The target was an organic solvent tolerance-like N-terminal domain-containing protein from Flavobacteriaceae, possibly a single domain of it. Its site was a surface of strands and loops, where hydrophobic and aromatic side chains lay among aspartates, asparagines and lysines.

Target sequence: MKYFTLIITLISINSNQKTDKLNGRYNYLIEDNNFYIQKDKISFNDSVFVFDNKYMPKGKISYGNIVLLENFINADLIISISKDQIKKDTILFYMHDKKSSSANYLDEVVGKGKLIKIK

Starting design, a 64-residue minibinder: MEERAREMRDRILALAPERRPIAERVVREVRRLLREGRKARAAYAVLGMAYLLARVEEEAERQQ

Predicted complex (target, then binder):
């Protein structure tokens, strides 16, 4: 009895963990930037992101130890997502300086927010 | 980057002049942050302006 339950659980976990790429559409919510609460929608195709707001940038996604959304204004601002977040329906992200894309990038965070999957 | 913020401010003022205080504050903040060498924080403020402009344009279109 216990072995059958464990097998079913393991199979479910494995099939949920096989998606390594961002795909689909998410609500984009950024935490307070002292002006307005930013609400938008972002669409991913495993290599590209596009915001619904035409004044927000679009660009390419770099998949490594940390997932990076690049080509923000003057290429000085990057969105980074820890790889373990991309499988979740609610993804936490950070905005930081391109210069701090090394292991210390969290020390230079200028903003943070959430992506919430839209079905 | 400061030039982009001023362009967005001017477009906001053409559509919604009542938003002058916040649009002018963003331009001042961008200028200050760039003077201090804080490019990422300045870019972050410009993204806030982009959101404001999109909302202003959406409301202006709805009134037509």
């Amino acid at each position: 009895m216990k072995y059958f339950t464990l097998i079913i659980t393991l199979i479910s976990i494995n099939s949920n963990q096989k998606t390594d790429k961002l795909n689909g559409r998410y609500n984009y919510l950024i935490e307070d930037n002292n002006f307005y609460i930013q609400k938008d929608k972002i669409s991913f195709n495993d290599s590209v992101f596009v915001f619904d707001n035409k004044y927000m940038p679009k660009g390419k996604i770099s998949y490594g130890n940390i997932v990076l959304l690049e080509n923000f204004i003057n290429a000085d601002l990057i969105i980074s997502i820890s790889k373990d977040q991309i499988k979740k329906d609610t993804i936490l992200f950070y905005m930081h300086d391109k210069k701090s894309s090394s292991a210390n990038y969290l020390d230079e965070v200028v903003g943070k927010g959430k992506l919430i999957k839209i079905k | 980057m400061e030039e982009r913020a001023r362009e967005m401010r001017d477009r906001i003022l053409a559509l919604a002049p009542e938003r002058r205080p916040i649009a002018e504050r963003v331009v001042r903040e961008v200028r200050r942050l760039l003077r201090e060498g804080r490019k990422a924080r300045a870019a972050y403020a410009v993204l806030g302006m982009a959101y404001l402009l999109a909302r202003v344009e959406e409301e202006a279109e709805r009134q037509q």

The binder met the site mainly through helix 3, whose contacts ran from target Asp76 at one end to target Lys54 and Tyr55 at the other. Helix 1 also reached target Tyr55, and helix 2 touched target Phe35 and Tyr36. Every structure and binding effect described here was computed, not measured. Each mutant was made from, and compared with, the best design so far, called the reference.

## Mutant 1: K39R

The binder with K39R was a stronger predicted hit than the starting design. Binder Lys39, early in helix 3, had rested against target Asp76. Arginine kept that contact and added a salt bridge, probably because its broad guanidinium group reached the carboxylate more easily. Although binder Leu52 lost its contact with target Tyr36, this mutant became the reference.

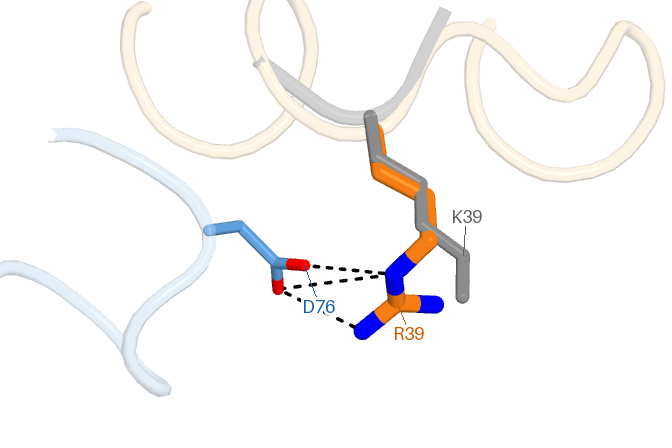
K39R beside target Asp76, with the old side chain in gray, the new one in orange and target residues in blue. Dashes in these pictures mark polar contacts in a single prediction; the text follows the consensus of the predictions, so the two can differ.

## Mutant 2: L53K

The computed annotation for L53K was strongly affinity-reducing. Binder Leu53, on helix 3, had lain against the ring of target Tyr55, and the lysine mutant could not be placed reliably on the target. A charged side chain was probably a poor substitute in this hydrophobic contact. Leucine stayed.

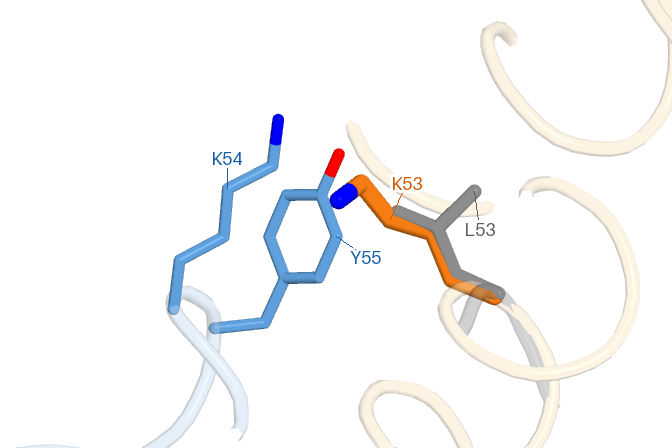
L53K laid onto the reference pose, with target Lys54 and Tyr55.

## Mutant 3: R11M

The R11M mutant showed essentially unchanged predicted binding. In the reference, binder Arg11 on helix 1 leaned on target Tyr55, and methionine did the same. This suggested that a long side chain could supply the contact with or without a charge. The swap was not carried forward.

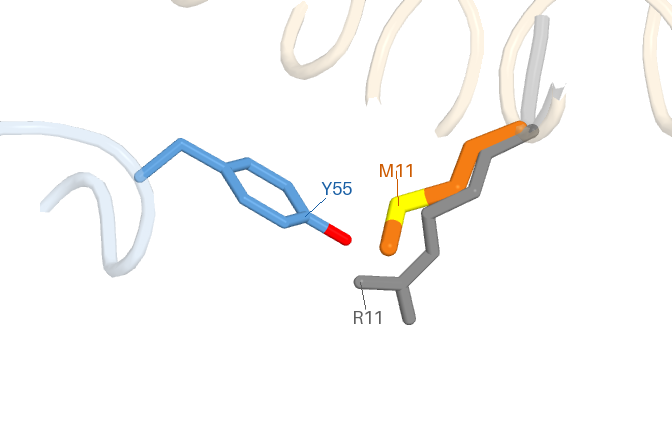
R11M next to target Tyr55.

## Mutant 4: R39L/A45I

Set against the reference, R39L/A45I was predicted to be a far weaker binder. On helix 3, leucine could not preserve the salt bridge from binder Arg39 to target Asp76, while isoleucine added bulk where binder Ala45 had only grazed target Tyr36. No dependable complex emerged, and either swap could have been responsible. Neither was kept.

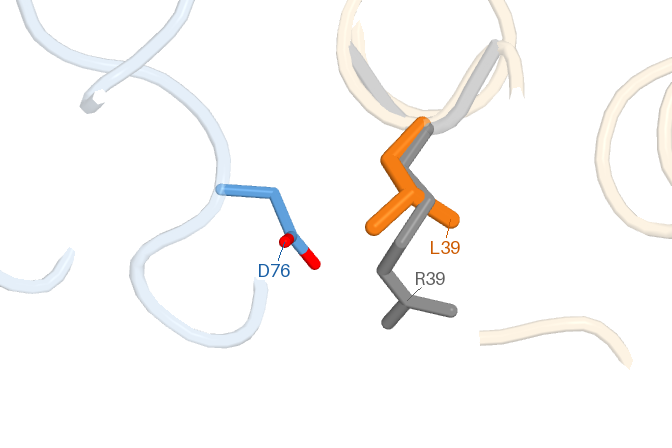
R39L superimposed on the reference pose, near target Asp76.

## Mutant 5: E29F/E57Y

For this binder, E29F/E57Y greatly hindered modelled binding. Binder Glu29 on helix 2 had only brushed target Phe35, whereas Glu57 on helix 3 had lain against target Tyr55 and hydrogen-bonded to it. With both acids replaced by aromatics, the binding mode became uncertain. Loss of the Glu57 interaction was a plausible cause, though not isolated here, and the pair was dropped.

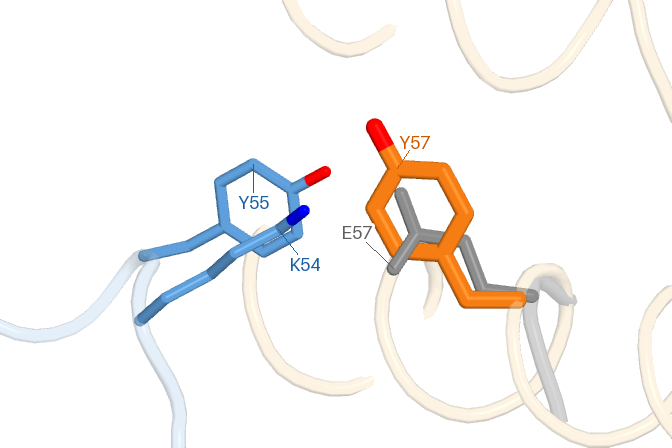
E57Y laid onto the reference pose, with target Lys54 and Tyr55.

## Mutant 6: E57V

The binder with E57V was a weaker predicted hit than the reference. Valine had no side-chain group to replace the hydrogen bond from binder Glu57 to target Tyr55, and its branched shape is generally less suited to a helix. Either could explain why the mutant lacked a well-defined placement. Glutamate was retained.

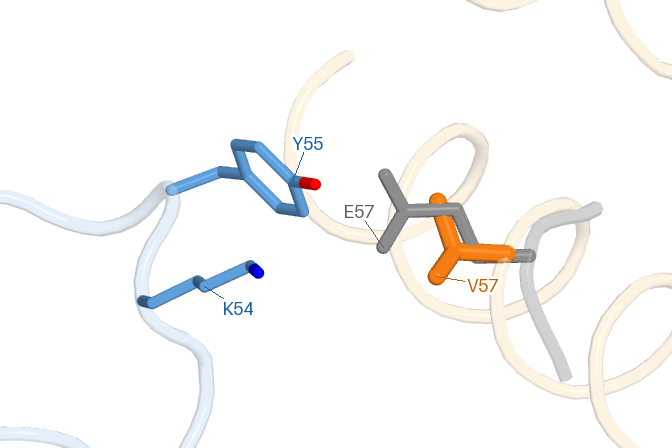
E57V with target Lys54 and Tyr55.

## Mutant 7: A40R/Y51I

A40R/Y51I was annotated as sharply reducing predicted affinity. On helix 3, binder Ala40 had sat against target Asp97, while Tyr51 had contacted target Gln38, Lys39, Asp40 and Met56, with a hydrogen bond to Asp40. The mutant gave no trustworthy complex. Arginine may have crowded a close contact, or isoleucine may have lacked the reach and hydroxyl of tyrosine. Both swaps were discarded.

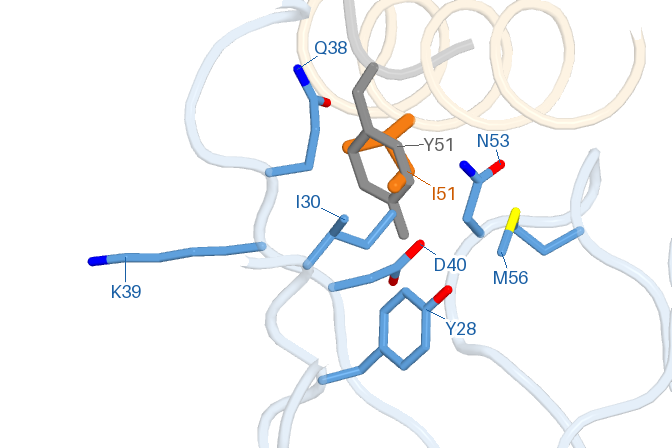
Y51I among target residues including Gln38, Lys39, Asp40 and Met56.

## Mutant 8: E57R

The E57R mutant showed greatly reduced binding in the prediction. It removed the binder carboxylate that had hydrogen-bonded to target Tyr55 and put a positive charge near target Lys54. Repulsion may have contributed, although the mutant's position was too uncertain to show it. The reference stood.

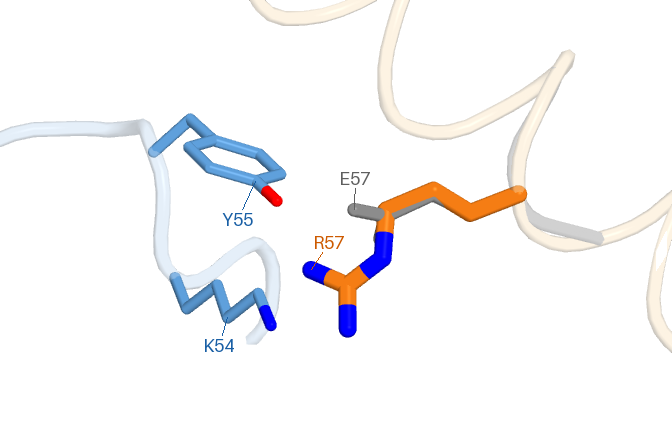
E57R overlaid on the reference pose, beside target Lys54 and Tyr55.

## Mutant 9: M8H/Y44S

Compared with the reference, M8H/Y44S was computed to be a much weaker binder. Binder Met8 on helix 1 had made no lasting target contact, but Tyr44 on helix 3 had covered target Ile30, Met95, Val110 and Gly111. Serine probably left that hydrophobic patch uncovered, though histidine might also have disturbed the binder's own fold. No clear binding mode remained, and neither swap was kept.

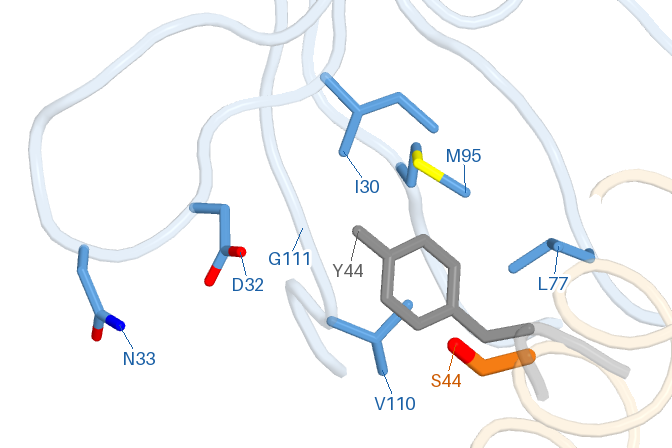
Y44S facing target residues including Ile30, Met95, Val110 and Gly111.

## Mutant 10: R39N/L53P

In this binder, R39N/L53P severely hindered predicted binding. The swaps removed both the arginine that paired with target Asp76 and the leucine that met target Tyr55. Proline, lacking a backbone amide hydrogen, was also liable to distort helix 3. The complex was poorly defined and these effects could not be separated, and the pair went no further.

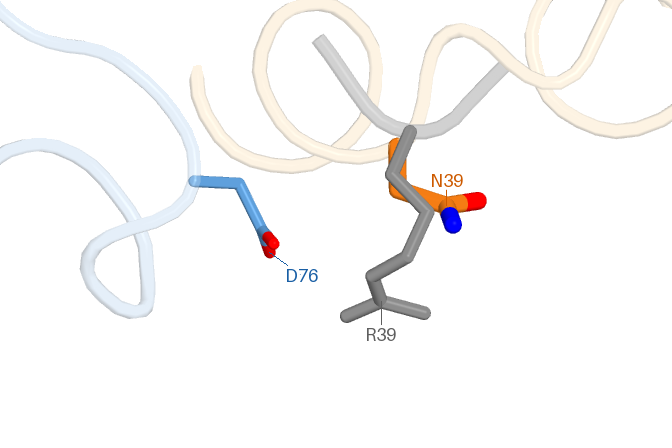
R39N laid onto the reference pose, near target Asp76.

## Mutant 11: L47I

The binder with L47I was predicted to be a hit comparable to the reference. Binder Leu47, midway along helix 3, had touched target Met56, Phe72, Ile73, Leu77 and Met95, whereas isoleucine reached only Met56. The contacts did not explain why this loss cost so little. Leucine remained in the reference.

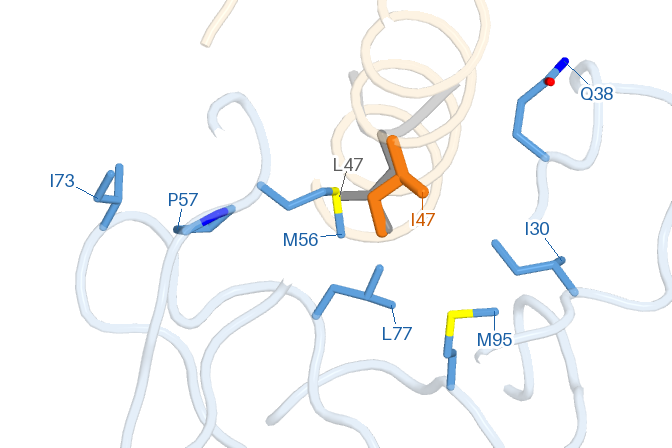
L47I with target residues including Met56, Ile73, Leu77 and Met95.

## Mutant 12: E57A

The prediction marked E57A as strongly affinity-reducing. Alanine could not reproduce the hydrogen bond from binder Glu57 to target Tyr55 and offered the ring little surface, and the mutant found no convincing placement. Because alanine suits helices well, the result pointed to lost side-chain interactions more than to a weakened helix. The swap was dropped.

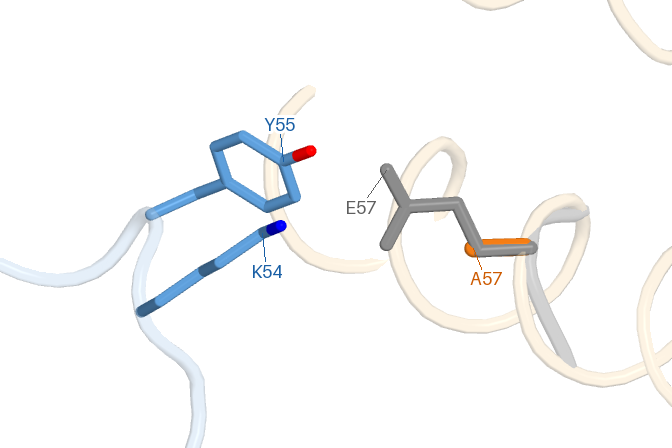
E57A superimposed on the reference pose, with target Lys54 and Tyr55.

## Mutant 13: R11E/E57F

The R11E/E57F mutant showed much poorer modelled binding. Binder Arg11 and Glu57 had both contacted target Tyr55; one swap reversed a charge, and the other replaced a hydrogen-bonding acid with a nonpolar ring. No reliable complex resulted. This fitted the single swaps at position 57, although R11E may have contributed. Neither was retained.

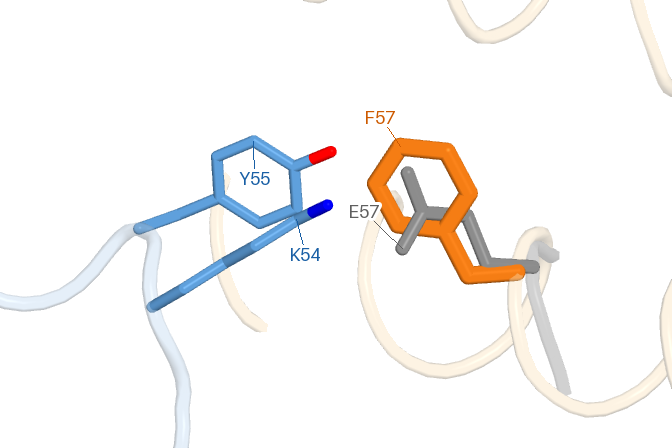
E57F laid onto the reference pose, beside target Lys54 and Tyr55.

## Mutant 14: Y51M

Set against the reference, Y51M was expected to bind far more weakly. Binder Tyr51 had spread across target Gln38, Lys39, Asp40 and Met56. Flexible methionine offered neither a flat ring nor a hydroxyl for target Asp40, and the binding mode became uncertain. Hydrophobic character alone seemed insufficient here, and tyrosine stayed.

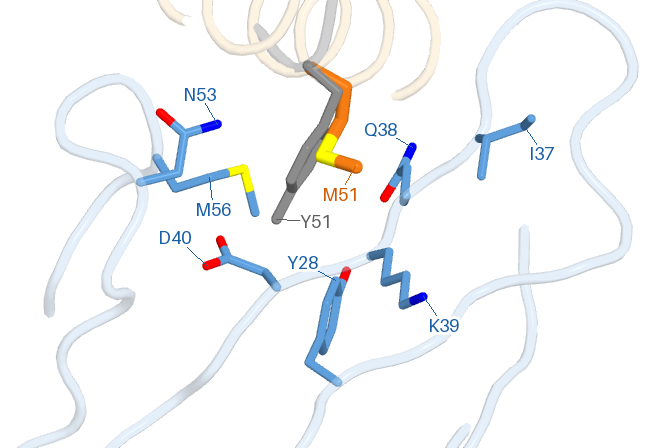
Y51M overlaid on the reference pose, with target residues including Gln38, Lys39, Asp40 and Met56.

## Mutant 15: M1S

For this binder, M1S greatly hindered computed binding. Binder Met1, in the loop at the start of the chain, had made only glancing contact with target Ile73, Asn74 and Asp76, yet the serine mutant could not be placed with any certainty. Such light contacts did not account for so large an effect. Methionine was kept.

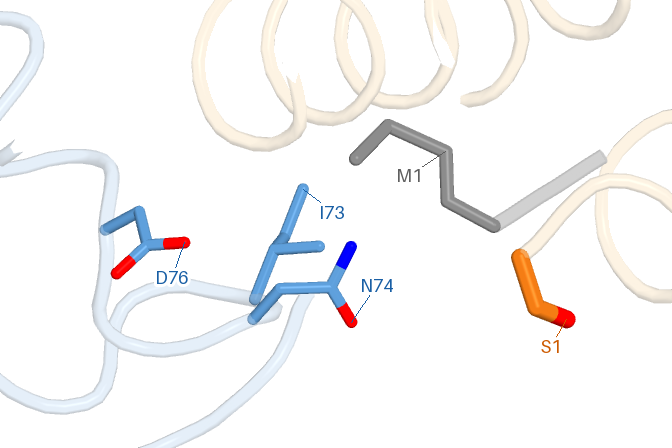
M1S near target Ile73, Asn74 and Asp76.

## Mutant 16: A43F/A54H

The binder with A43F/A54H was a stronger predicted hit than the reference. On helix 3, binder Ala43 had touched target Ile73 and Leu77; phenylalanine kept these and extended to Pro57, Asn71 and Asn74. Binder His54 settled against target Asn53, which alanine had scarcely reached. Elsewhere, binder Ile22 gained contact with target Phe35 and binder Ala40 with target Asp76 and Leu77, while binder Leu47 lost touch with target Leu77.

Both larger side chains appeared to fill unused space, and neither could be credited alone. The mutant, still carrying K39R, became the reference.

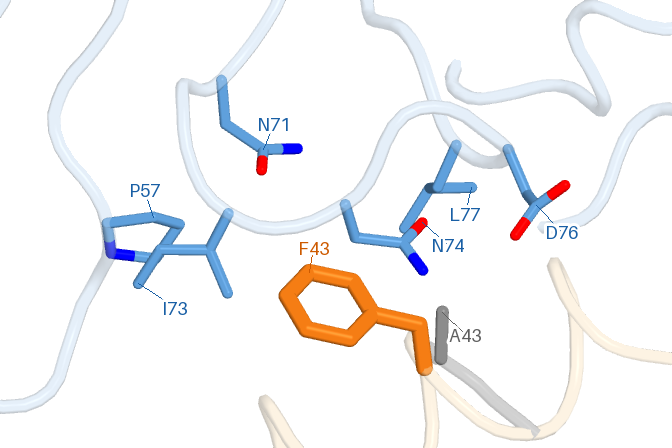
A43F with target Pro57, Asn71, Ile73, Asn74, Asp76 and Leu77.

## Mutant 17: H54W

The computed annotation for H54W was affinity-enhancing. Binder His54 had contacted only target Asn53, whereas tryptophan also lay against target Asp40 and Asp52. Binder Tyr51 gained a hydrogen bond to the backbone of target Lys39 as well. The broader indole ring probably covered this polar surface more fully. The swap was carried into the new reference.

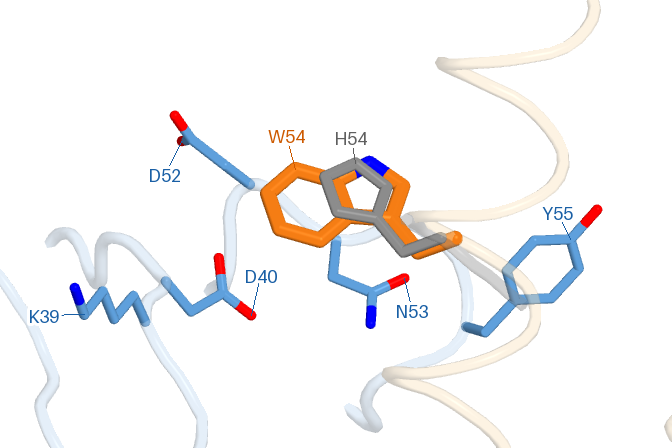
H54W with target Lys39, Asp40, Asp52, Asn53 and Tyr55.

## Mutant 18: Y51L

The Y51L mutant showed sharply reduced predicted binding. In the reference, binder Tyr51 rested on target Gln38 and Lys39 and hydrogen-bonded to the latter's backbone. Leucine, shorter and nonpolar, gave no dependable complex. As with methionine, the likely loss was the ring, the hydroxyl or both. The reference was unchanged.

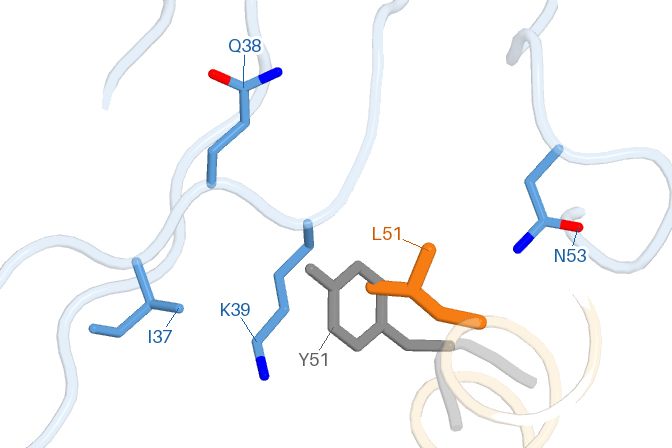
Y51L beside target Ile37, Gln38, Lys39 and Asn53.

## Mutant 19: E57Q

Against the reference, E57Q was modelled as a far weaker binder. Binder Glu57 had formed a salt bridge with target Lys54, in addition to its hydrogen bond and packing with target Tyr55. Glutamine held no steady target contact, and the binder adopted a different pose. Since glutamine is similar in size but neutral, the carboxylate itself appeared to matter. The swap was not kept.

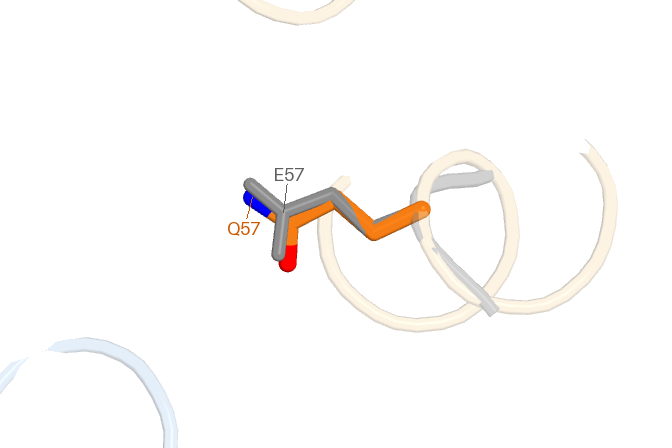
E57Q with the old binder laid onto the new pose, where no target residue was close enough to draw.

## The best design and what the predictions favored

The best design was mutant 17, which carried K39R/A43F/A54W relative to the start. It was predicted to bind far better than the starting design, with a confidently modelled interface.

Final sequence: MEERAREMRDRILALAPERRPIAERVVREVRRLLREGRRARAFYAVLGMAYLLWRVEEEAERQQ

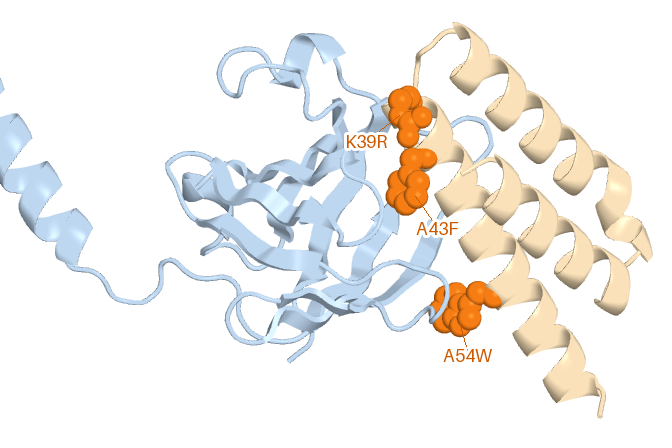
The whole final complex, with the target in pale blue, the binder in pale orange and the side chains that differ from the start as orange spheres.

The predictions favored an interface carried by binder helix 3, with a charge pair at each end: Arg39 for target Asp76, and Glu57 for target Lys54 and neighboring Tyr55. Between them, they favored aromatic side chains, with binder Tyr51 against target Gln38 and Lys39, and binder Trp54 over target Asp40, Asp52 and Asn53. Binder Phe43 near target Ile73 and Leu77, and binder Tyr44 on target Met95 and Val110, fitted the same picture, although those positions were changed only in double mutants. Binder Leu53 supplied a hydrophobic partner for target Tyr55.

There was some latitude at binder positions 11 and 47, which accepted methionine and isoleucine respectively. The changes to avoid, by these predictions, were replacing Glu57 even with glutamine, exchanging Tyr51 for a nonaromatic hydrophobic residue, putting lysine at position 53 and, for reasons the contacts left unclear, shortening Met1 to serine.